# Questions at a Chaperone Surface: Reading a Binder Swap by Swap

## The surface under the binder

What does this binder have to hold? Its target is the fimbrial biogenesis chaperone from Salmonella enterica, and the covered surface combines a loop rich in proline and aromatic side chains with a nearby strand edge that offers backbone groups and one acidic residue. The binder is a 94-residue miniprotein.

Target sequence: MDVADKVSWSVSGKTITATNPTPFYMNTSQASFNGKKLKMDKSYIPPFSDEKYPLPGNEIKGTVTWSVIGDYGETREKTFSVK

Starting binder sequence: MERVTVRPSARRLDPGDRYEVKVRIELESGRVVPYEADIEEDADDPDRLVARVRAEDPDDPEDFELRVPRKRGLGVAQYFANAVANELVRRLLR

Predicted complex (target, then binder):
């Protein structure tokens, strides 16, 4: 099981938030919401925390697509449905 | 279950593609266990670096090596620090 699958995403106001409930850093290379790239000041999501990004566009529902970089260099794409 | 908090930091050492990583592991008890790693080129694989990780106190567990991908650009030192921290967490939680 990929621990990155435990990361969830939510939209509130003008913010989209990634929540990492794991003890591991999630190294990220990019993320988008409904095809619009997120402005990511950090290329990681710390353990037991959340990271907030400006919501791109006006949609509050849709699909996050994001890339996690493994500790050994492997890149994996993940999706999450924001309802 | 014991919950750990990790605080990795790293800096690039000039010249070359070398890094120094420090990771502080804070156990749920409040005890802090400091680790350090030296990262340098893998003599056998030009696309990788080797992180040699050790506890600063020899009475603490675990010394190990971790192969990481050679990467360039902004934020690369932090990527290596995060990768070392993740491996430490895996070893301490097993």
């Amino acid at each position: 099981m990929d621990v990155a699958d435990k990361v969830s995403w939510s939209v509130s106001g003008k913010t989209i938030t990634a929540t990492n409930p794991t003890p591991f850093y999630m190294n990220t290379s990019q993320a988008s919401f409904n095809g619009k790239k997120l402005k990511m000041d950090k290329s990681y999501i710390p353990p037991f925390s959340d990271e907030k990004y400006p919501l791109p566009g006006n949609e509050i529902k849709g699909t996050v697509t994001w890339s996690v970089i493994g500790d050994y260099g492997e890149t994996r794409e993940k999706t999450f449905s924001v309802k | 279950m014991e919950r750990v908090t990790v605080r990795p930091s790293a800096r690039r050492l000039d010249p070359g593609d070398r890094y120094e990583v420090k990771v502080r592991i804070e156990l749920e008890s409040g005890r802090v266990v400091p680790y350090e790693a030296d990262i340098e080129e893998d003599a056998d694989d030009p696309d990788r670096l080797v992180a040699r990780v050790r506890a600063e106190d020899p009475d603490d567990p675990e010394d190990f090596e971790l192969r990481v991908p050679r990467k360039r650009g902004l934020g690369v030192a932090q990527y290596f620090a995060n990768a070392v921290a993740n491996e430490l967490v895996r070893r301490l939680l097993r």

On the target, the loop includes Pro23, Phe24, Tyr25 and Asn27, and the second area runs from Ile69 through Asp71 and Tyr72 to Gly73. The binder reaches them with its first strand, its fifth strand and one long helix. In the helix, Asn86 hydrogen-bonds to target Tyr25 and Asp71, and Arg90 forms a salt bridge with Asp71.

All structures here, and the direction of every change in binding, are computed and have not been tested by measurement. Each mutant is built on the best design so far. If its predicted binding is stronger, its swaps are carried forward; otherwise the design stays as it was.

## The fifth strand, the first strand and the helix

What happens if three contact points change at once: Pro69 to Leu in strand 5, Lys71 to Tyr in the loop after it, and Val89 to Thr in the helix?

Result: this mutant is predicted to weaken binding, so the starting design stands. Pro69 packed on target Tyr72 and Gly73; Leu69 keeps Gly73 and pairs backbone to backbone with Tyr72. Tyr71 now packs on Ile69, which Lys71 only grazed. Thr89 still rests on Pro23 and Phe24, where its added polarity may cost something, but the contacts alone do not explain the loss.

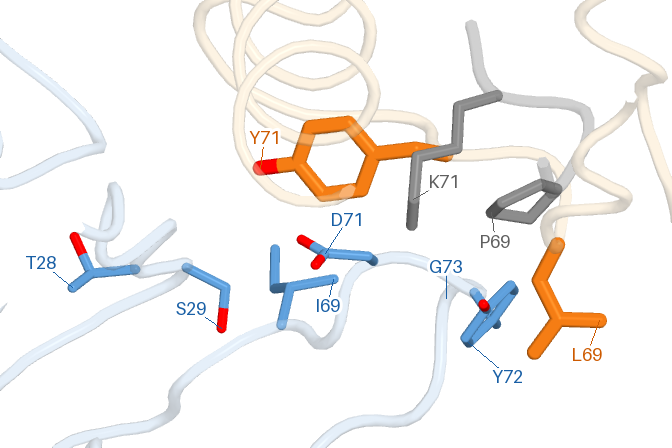
Close-up of Pro69 to Leu and Lys71 to Tyr, with old side chains in gray, new ones in orange, and target residues including Ile69, Tyr72 and Gly73 in blue. These views use one predicted model apiece and draw its polar contacts as dashes; a bond that most other predictions lack is treated as absent in the text.

Can the start of the chain do more? Swap Met1 to Tyr in the opening loop, and Pro8 to Leu in strand 1.

Result: predicted binding is stronger, and both swaps are carried forward. Met1 had no lasting contact with the target, while Tyr1 packs on Lys6, Thr22 and Pro23. Leu8 stays against Tyr25, as Pro8 did, and binder Ala85 joins it there. An aromatic ring beside a proline is often favorable, so Tyr1 plausibly helps, though the two swaps are not separated.

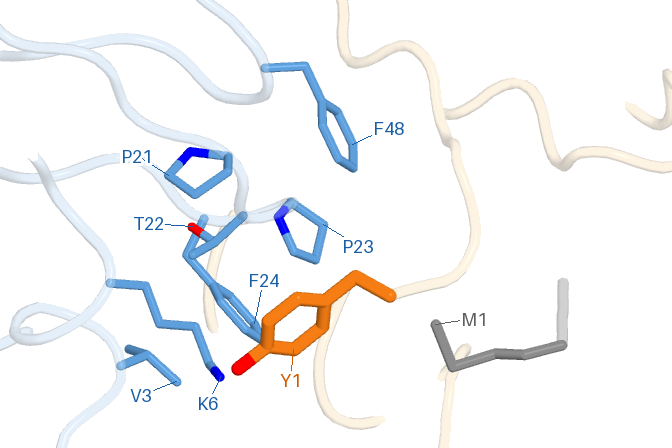
Close-up of Met1 to Tyr, with target residues including Lys6, Thr22 and Pro23.

What if Leu8 returns to Pro, while Leu66 in strand 5 becomes Val and Tyr79 in the helix becomes Met?

Result: binding is predicted to be far weaker, and the best design so far is unchanged. Pro8 still meets Tyr25, but Val66 only brushes Tyr72, where Leu66 packed. Tyr79 packed on Asn27 and Ile69, and its side chain hydrogen-bonded to the backbone of Gly70. Met79 keeps the packing and swaps that bond for one from its own backbone to Asn27. Binder Val6, Asn82 and Leu93 each lose a packing contact too. Val is smaller than Leu, which may explain the lighter touch on Tyr72, but not the size of the drop.

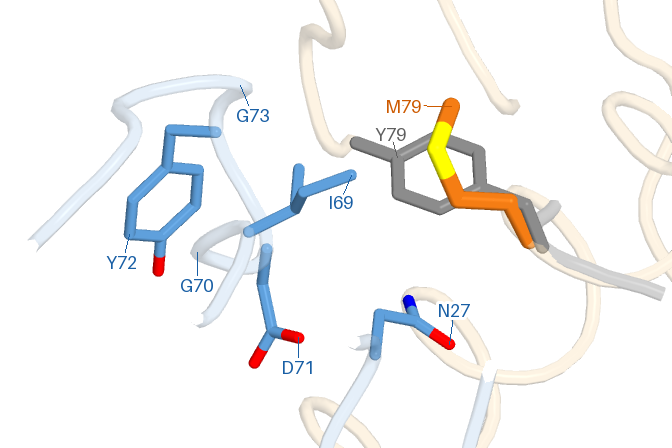
Close-up of Tyr79 to Met, with target residues including Asn27, Ile69 and Gly70.

## The helix face and its flanks

Would more hydrophobic surface help? Try Arg48 to Leu in strand 4, with Asn86 to Phe and Val89 to Trp in the helix.

Result: this mutant is predicted to weaken binding by a wide margin, and it is set aside. Arg48 had only a light touch on Tyr72, and Val89 packed on Pro23 and Phe24. Asn86 did far more, packing on Phe24, Tyr25 and Asp71 and hydrogen-bonding to the Tyr25 backbone and to Asp71. The model finds no reliable placement for the mutant, so its new contacts cannot be read. Phe cannot replace the side-chain hydrogen bonds of Asn, a likely part of the cost.

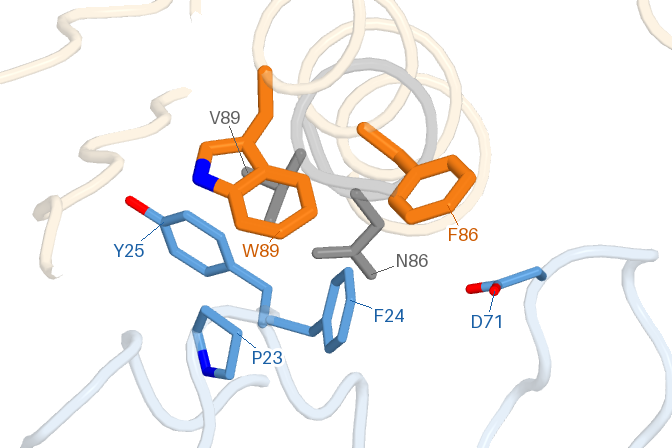
Close-up of Asn86 to Phe and Val89 to Trp, with target residues Pro23, Phe24, Tyr25 and Asp71.

What about the flanks? Swap Arg3 to Trp in the opening loop, and Arg67 to Phe and Val68 to Ala in strand 5.

Result: predicted binding is weaker, so nothing is carried forward. Trp3 packs on Phe48 just as Arg3 did. Phe67 and Ala68 make only glancing contacts around Asp71 and Tyr72, much like the residues they replace. Tyr79 gains a backbone hydrogen bond to Asn27 and Asn82 gains packing on Tyr44, while Pro69 loses Tyr72. This mixed picture does not explain the result.

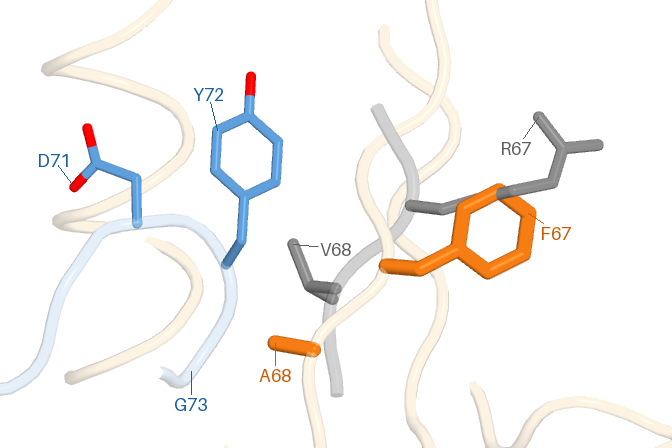
Close-up of Arg67 to Phe and Val68 to Ala, with target residues Asp71, Tyr72 and Gly73.

Does an arginine have to be an arginine? Here Arg3 goes to Gln, and Arg90 in the helix goes to Lys.

Result: binding is predicted to be much weaker, and the earlier design holds. Arg3 packed on Phe48; Gln3 finds no stable partner. Arg90 packed on Phe24 and formed a salt bridge with Asp71; Lys90 does neither. The whole pose shifts, and Leu66 lets go of Tyr72. Lys keeps the positive charge, so charge alone is apparently not enough at position 90, although the shift blurs the role of each swap.

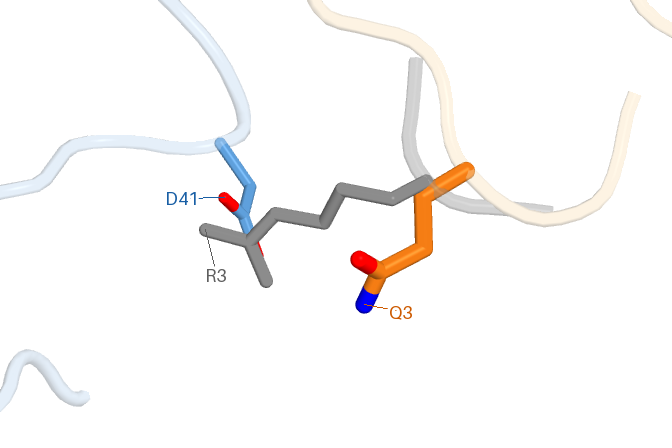
Close-up of Arg3 to Gln, with target residue Asp41.

Can the helix take a proline? Swap Ala83 to Pro, and Val89 to Gln further along.

Result: this mutant is predicted to weaken binding severely, so the helix stays as it was. On paper the swapped positions hold: Pro83 packs on Asp71 as Ala83 did, and Gln89 still meets Pro23 and Phe24. The losses are elsewhere, as Tyr1 leaves Lys6 and Thr22 and Leu8 leaves Tyr25. Proline fits poorly inside a helix, so a disturbed helix is a reasonable suspicion.

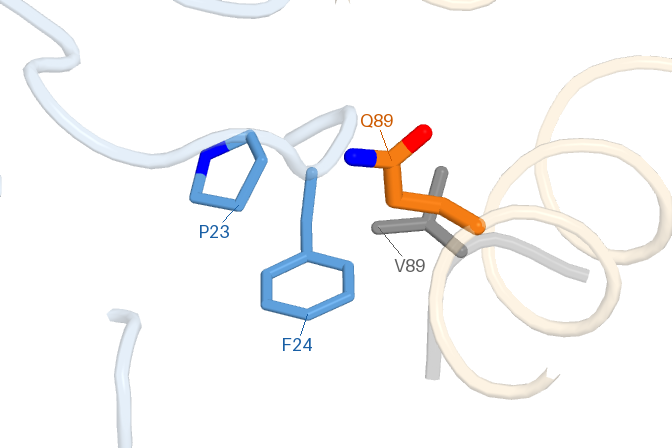
Close-up of Val89 to Gln, with target residues Pro23 and Phe24.

How much does side-chain size matter here? Three helix swaps arrive together: Tyr79 to Ala, Asn86 to Val and Val89 to Met.

Result: predicted binding is far weaker, and the best design so far remains. Tyr79 had its packing on Asn27 and Ile69 and its bond to the Gly70 backbone; Asn86 had its hydrogen bonds to Tyr25 and Asp71; Val89 had Pro23 and Phe24. No trustworthy pose emerges to show what replaces them. Ala is too small to span what Tyr covered, which probably hurts, but the shares cannot be divided.

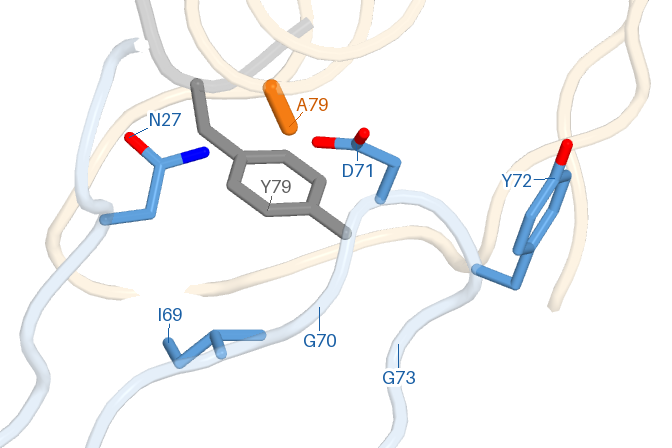
Close-up of Tyr79 to Ala, with target residues including Asn27, Ile69 and Gly70.

## The first strand and Tyr25

What does Tyr25 want from strand 1? Swap Val6 to Met and Leu8 to Tyr, together with Val68 to His in strand 5.

Result: this mutant is predicted to weaken binding, and its swaps are dropped. Met6 still packs on Tyr25, but Tyr8 loses the hold that Leu8 had there. His68 only skims Gly70 and Gly73. Elsewhere Tyr1 gives up Lys6 and Thr22, and Pro69 gives up Tyr72. Tyr is larger and more polar than Leu, and may not fit at position 8.

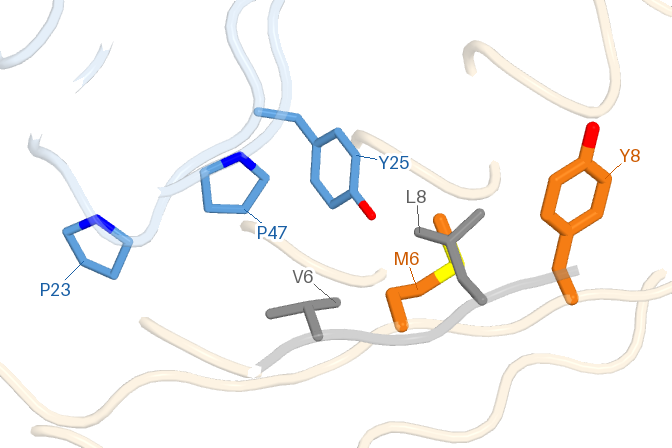
Close-up of Val6 to Met and Leu8 to Tyr, with target residues Pro23, Tyr25 and Pro47.

And if that strand is trimmed while the helix end changes? Swap Val6 to Ala, Arg90 to Gln and Leu93 to Lys.

Result: binding is predicted to drop sharply, so the best design so far is kept. Val6 packed on Tyr25, Arg90 on Phe24 with its salt bridge to Asp71, and Leu93 on Pro23. The mutant's pose is too uncertain to supply new contacts. Gln carries no charge to pair with Asp71, one probable loss among three changes.

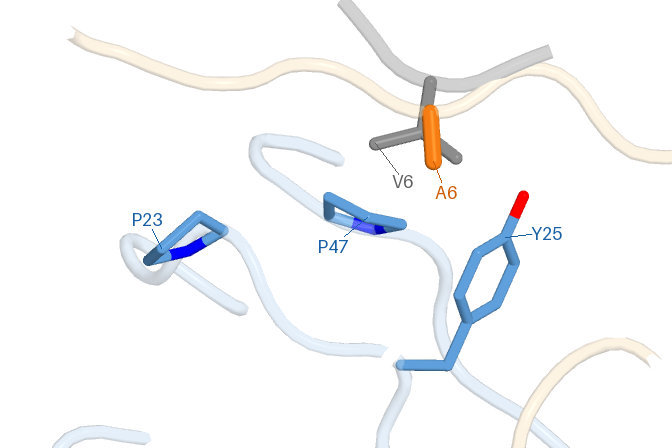
Close-up of Val6 to Ala, with target residues Pro23, Tyr25 and Pro47.

Is the hydroxyl of Tyr79 important? The swap Tyr79 to Phe would ask this neatly, but it comes with Leu66 to Asp and Arg90 to Gln.

Result: predicted binding is far weaker, and none of the three is kept. Leu66 packed on Tyr72, Tyr79 bonded to the Gly70 backbone, and Arg90 held Asp71. The model gives no dependable view of what follows. Asp66 puts a negative charge on the same side of the interface as target Asp71, and may be unwelcome, but the hydroxyl question stays open.

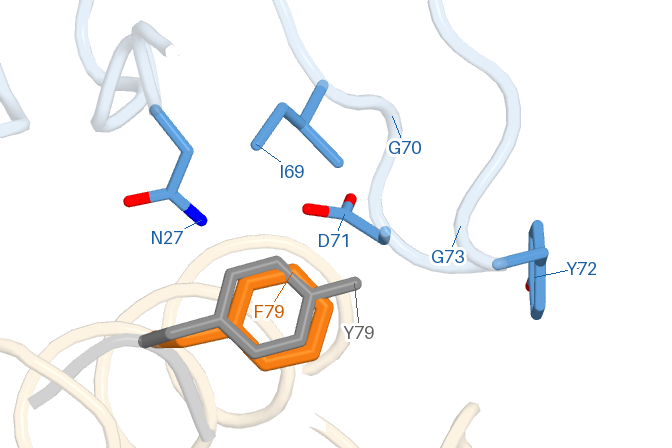
Close-up of Tyr79 to Phe, with target residues including Asn27, Ile69 and Gly70.

Can the end of the helix work without its charge pattern? Swap Glu87 to Arg, Arg90 to Phe and Leu93 to Phe.

Result: this mutant is predicted to weaken binding, and the helix keeps its old residues. Glu87 hydrogen-bonded to Tyr72, but Arg87 has no steady partner. Phe90 grazes Phe24 and, being uncharged, cannot form the salt bridge to Asp71. Phe93 loses Pro23. Tyr1 also leaves Lys6 and Thr22, and Leu8 leaves Tyr25. New side-chain bonds from Arg3 to the Phe48 backbone and from Tyr79 to the Gly73 backbone evidently do not make up for this.

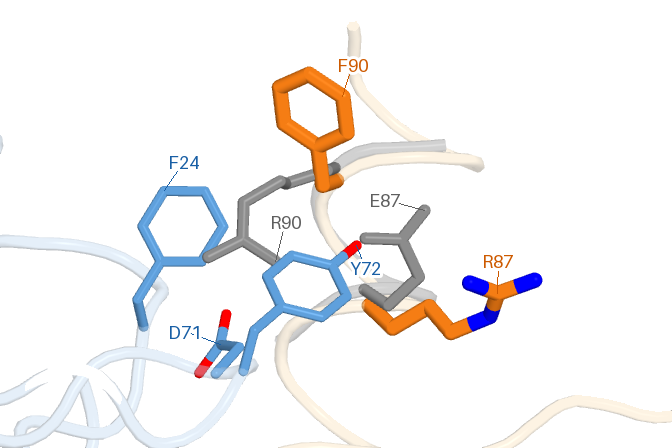
Close-up of Arg90 to Phe and Glu87 to Arg, with target residues Phe24, Asp71 and Tyr72.

What if backbone character changes as well? Swap Val6 to Pro in strand 1, with Tyr79 to Gly and Asn86 to His in the helix.

Result: predicted binding is much weaker, and the mutant is discarded. The contacts at stake were Val6 on Tyr25, Tyr79 on Asn27 and Ile69, and the hydrogen bonds of Asn86. Their replacements cannot be placed with confidence. Gly has no side chain to pack with, so position 79 probably loses its grip, though any of the three could matter.

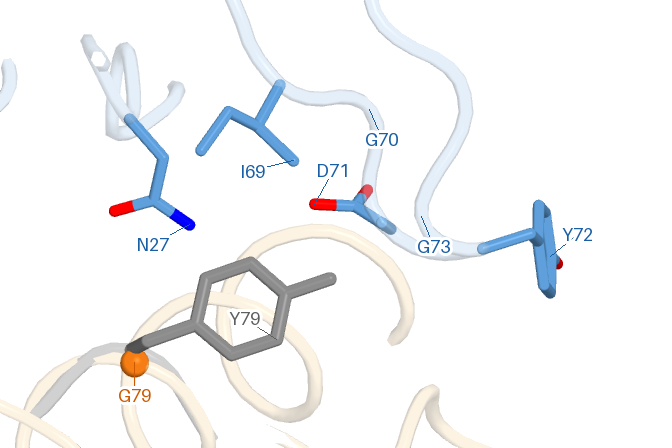
Close-up of Tyr79 to Gly, with target residues including Asn27, Ile69 and Gly70.

## The fifth strand and the loop after it

What if strand 5, its loop and the helix change together? Swap Leu66 to Phe, Lys71 to Phe and Tyr79 to Met.

Result: predicted binding is stronger, and all three swaps are carried forward. Phe66 touches Tyr72 only lightly, less than Leu66 did. Phe71 packs on Ile69, which Lys71 barely reached. Met79 gives up Ile69 and the Gly70 bond, but packs on Asn27 and Ser43 and adds a backbone hydrogen bond to Asn27. Pro69 gains Asp71, while Asn82 loses its packing on Asn27. A hydrophobic ring on Ile69 is a plausible gain, though no single swap is isolated.

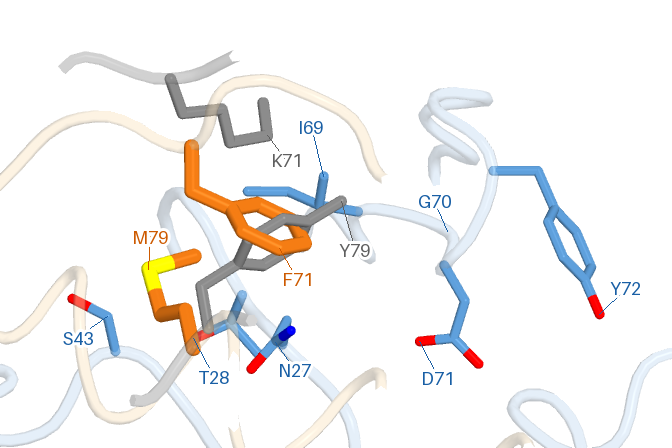
Close-up of Tyr79 to Met and Lys71 to Phe, with target residues including Asn27, Ser43 and Ile69.

Is Leu8 still needed? Swap it back to Pro, along with Pro61 to Gly in a loop away from the target.

Result: predicted binding is about the same, so the best design so far is retained. Pro8 packs on Tyr25 as Leu8 did, and position 61 touches nothing before or after. Val6 and Ala85 lose Tyr25, while Glu87 gains packing on Tyr72. These changes may roughly cancel.

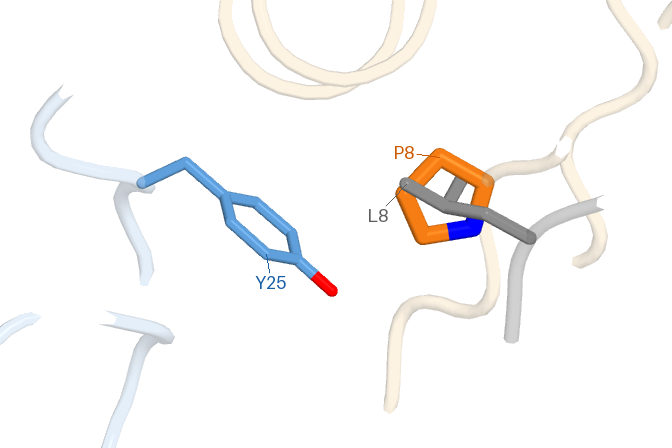
Close-up of Leu8 to Pro, with target residue Tyr25.

Could hydrophobic side chains now replace the polar ones? Swap Arg48 to Phe, Asn86 to Leu and Arg90 to Tyr.

Result: this mutant is predicted to weaken binding greatly, and it goes no further. Arg48 hydrogen-bonded to the Tyr72 backbone, Asn86 to the Tyr25 backbone and to Asp71, and Arg90 formed its salt bridge with Asp71. The new pose is unreliable, so the replacements cannot be judged one by one. Removing two positive charges near an acidic residue is a likely cost.

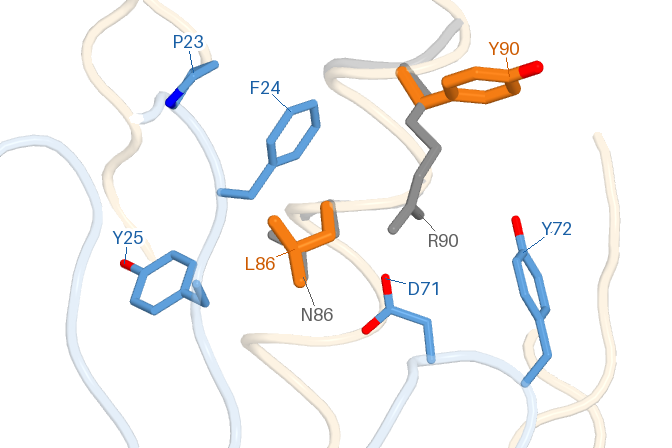
Close-up of Asn86 to Leu and Arg90 to Tyr, with target residues including Phe24, Tyr25 and Asp71.

Does strand 5 need the Phe66 ring? Swap it to Val, with Leu88 to Ile on a part of the helix that does not touch the target.

Result: predicted binding is essentially unchanged, and neither swap is adopted. Val66 brushes Tyr72 as lightly as Phe66 did, and position 88 remains without a contact. Val6 gains packing on Pro47. With so light a touch at position 66, size may matter little there.

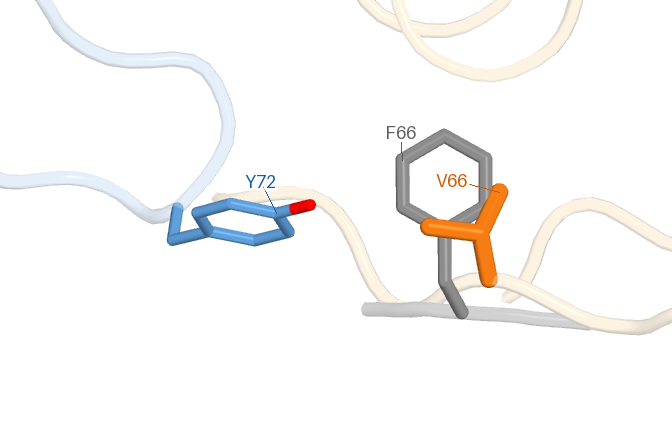
Close-up of Phe66 to Val, with target residue Tyr72.

And the proline in that strand? Swap Pro69 to Val, with Ile39 to Val in strand 3 and Leu88 to Ile in the helix, both away from the target.

Result: this mutant is predicted to strengthen binding, and its three swaps are carried forward. Val69 keeps the packing on Asp71, Tyr72 and Gly73 and adds a backbone-to-backbone hydrogen bond with Asp71. Phe71 also reaches Asn27, and Arg90 gains a hydrogen bond to Tyr72, while Asn86 loses its packing on Asp71. Val suits a strand better than Pro does, so Val69 is the likeliest contributor, but the other two swaps are not ruled out.

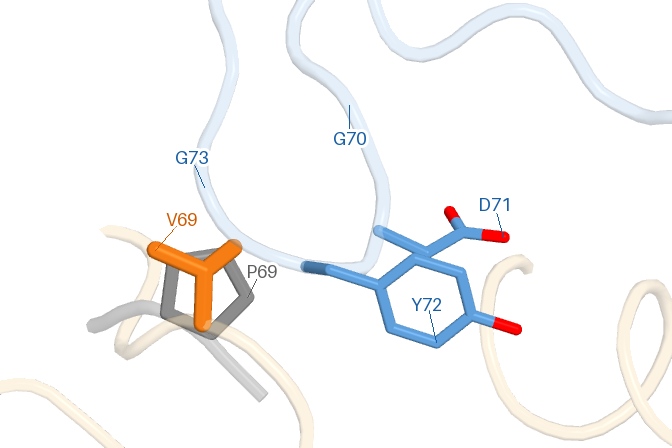
Close-up of Pro69 to Val, with target residues Gly70, Asp71, Tyr72 and Gly73.

## The middle of the helix

Can the helix center carry charge? Swap Met79 to Arg and Asn86 to Asp.

Result: predicted binding is far weaker, and the best design so far stands. Met79 packed on Asn27 and Ser43 and had its backbone bond to Asn27. Asn86 packed on Phe24 and Tyr25 and hydrogen-bonded to the Tyr25 backbone and Asp71. The mutant's pose cannot be trusted. Asp86 would bring a negative charge toward target Asp71, and the two would be expected to repel.

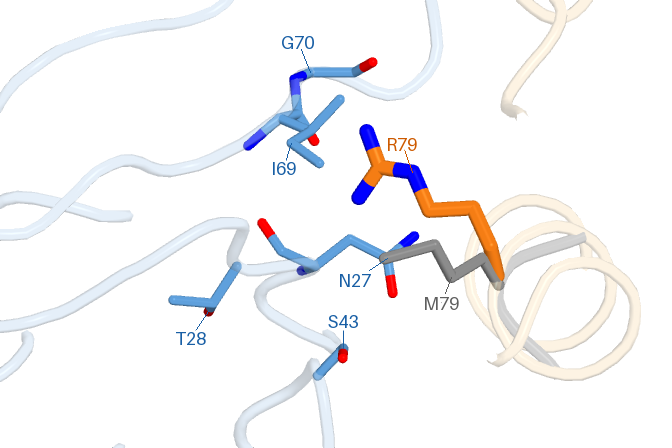
Close-up of Met79 to Arg, with target residues including Asn27, Ser43 and Ile69.

## The whole interface

Which design comes out on top? It is the one that gained Val39, Val69 and Ile88, on top of the earlier Tyr1, Leu8, Phe66, Phe71 and Met79. Its predicted binding is far stronger than that of the starting design, and its interface is modelled with confidence.

Final binder sequence: YERVTVRLSARRLDPGDRYEVKVRIELESGRVVPYEADVEEDADDPDRLVARVRAEDPDDPEDFEFRVVRFRGLGVAQMFANAVANEIVRRLLR

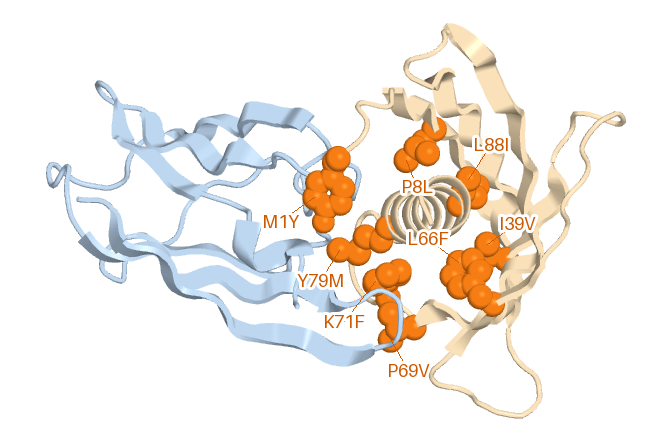
The whole final complex, with the target in pale blue, the binder in pale orange, and side chains that differ from the start as orange spheres.

So what does this target want from a binder? The predictions favor a helix with Asn at 86 and Arg at 90. Every replacement tried at either position came in a weaker mutant, even the close relatives Asp86 and Lys90, though always with other swaps. Asn86 serves Tyr25 and Asp71; Arg90 pairs with Asp71 and lies on Phe24.

Around them, the predictions favor modest hydrophobic side chains: Val6 on Tyr25, and Val89 and Leu93 on Pro23 and Phe24. Arg3, Arg48 and Glu87 also look worth keeping, on similarly shared evidence. Tyr1 adds contacts at Lys6, Thr22 and Pro23, and arrived in a stronger mutant.

Other positions depend more on their company. Met79 appears in both a stronger and a far weaker mutant. At 71, an aromatic ring reaches Ile69, but only Phe came with a gain. At 69, Val came with a gain and Leu with a loss. Positions 8 and 66 look more tolerant, since Pro8 and Val66 each left predicted binding about the same.

What is best avoided? The predictions speak against proline within the helix, a negative charge facing Asp71, and hydrophobic replacements for Asn86 or Arg90. Because most swaps were tried in groups, these are leanings to test one at a time, not settled rules.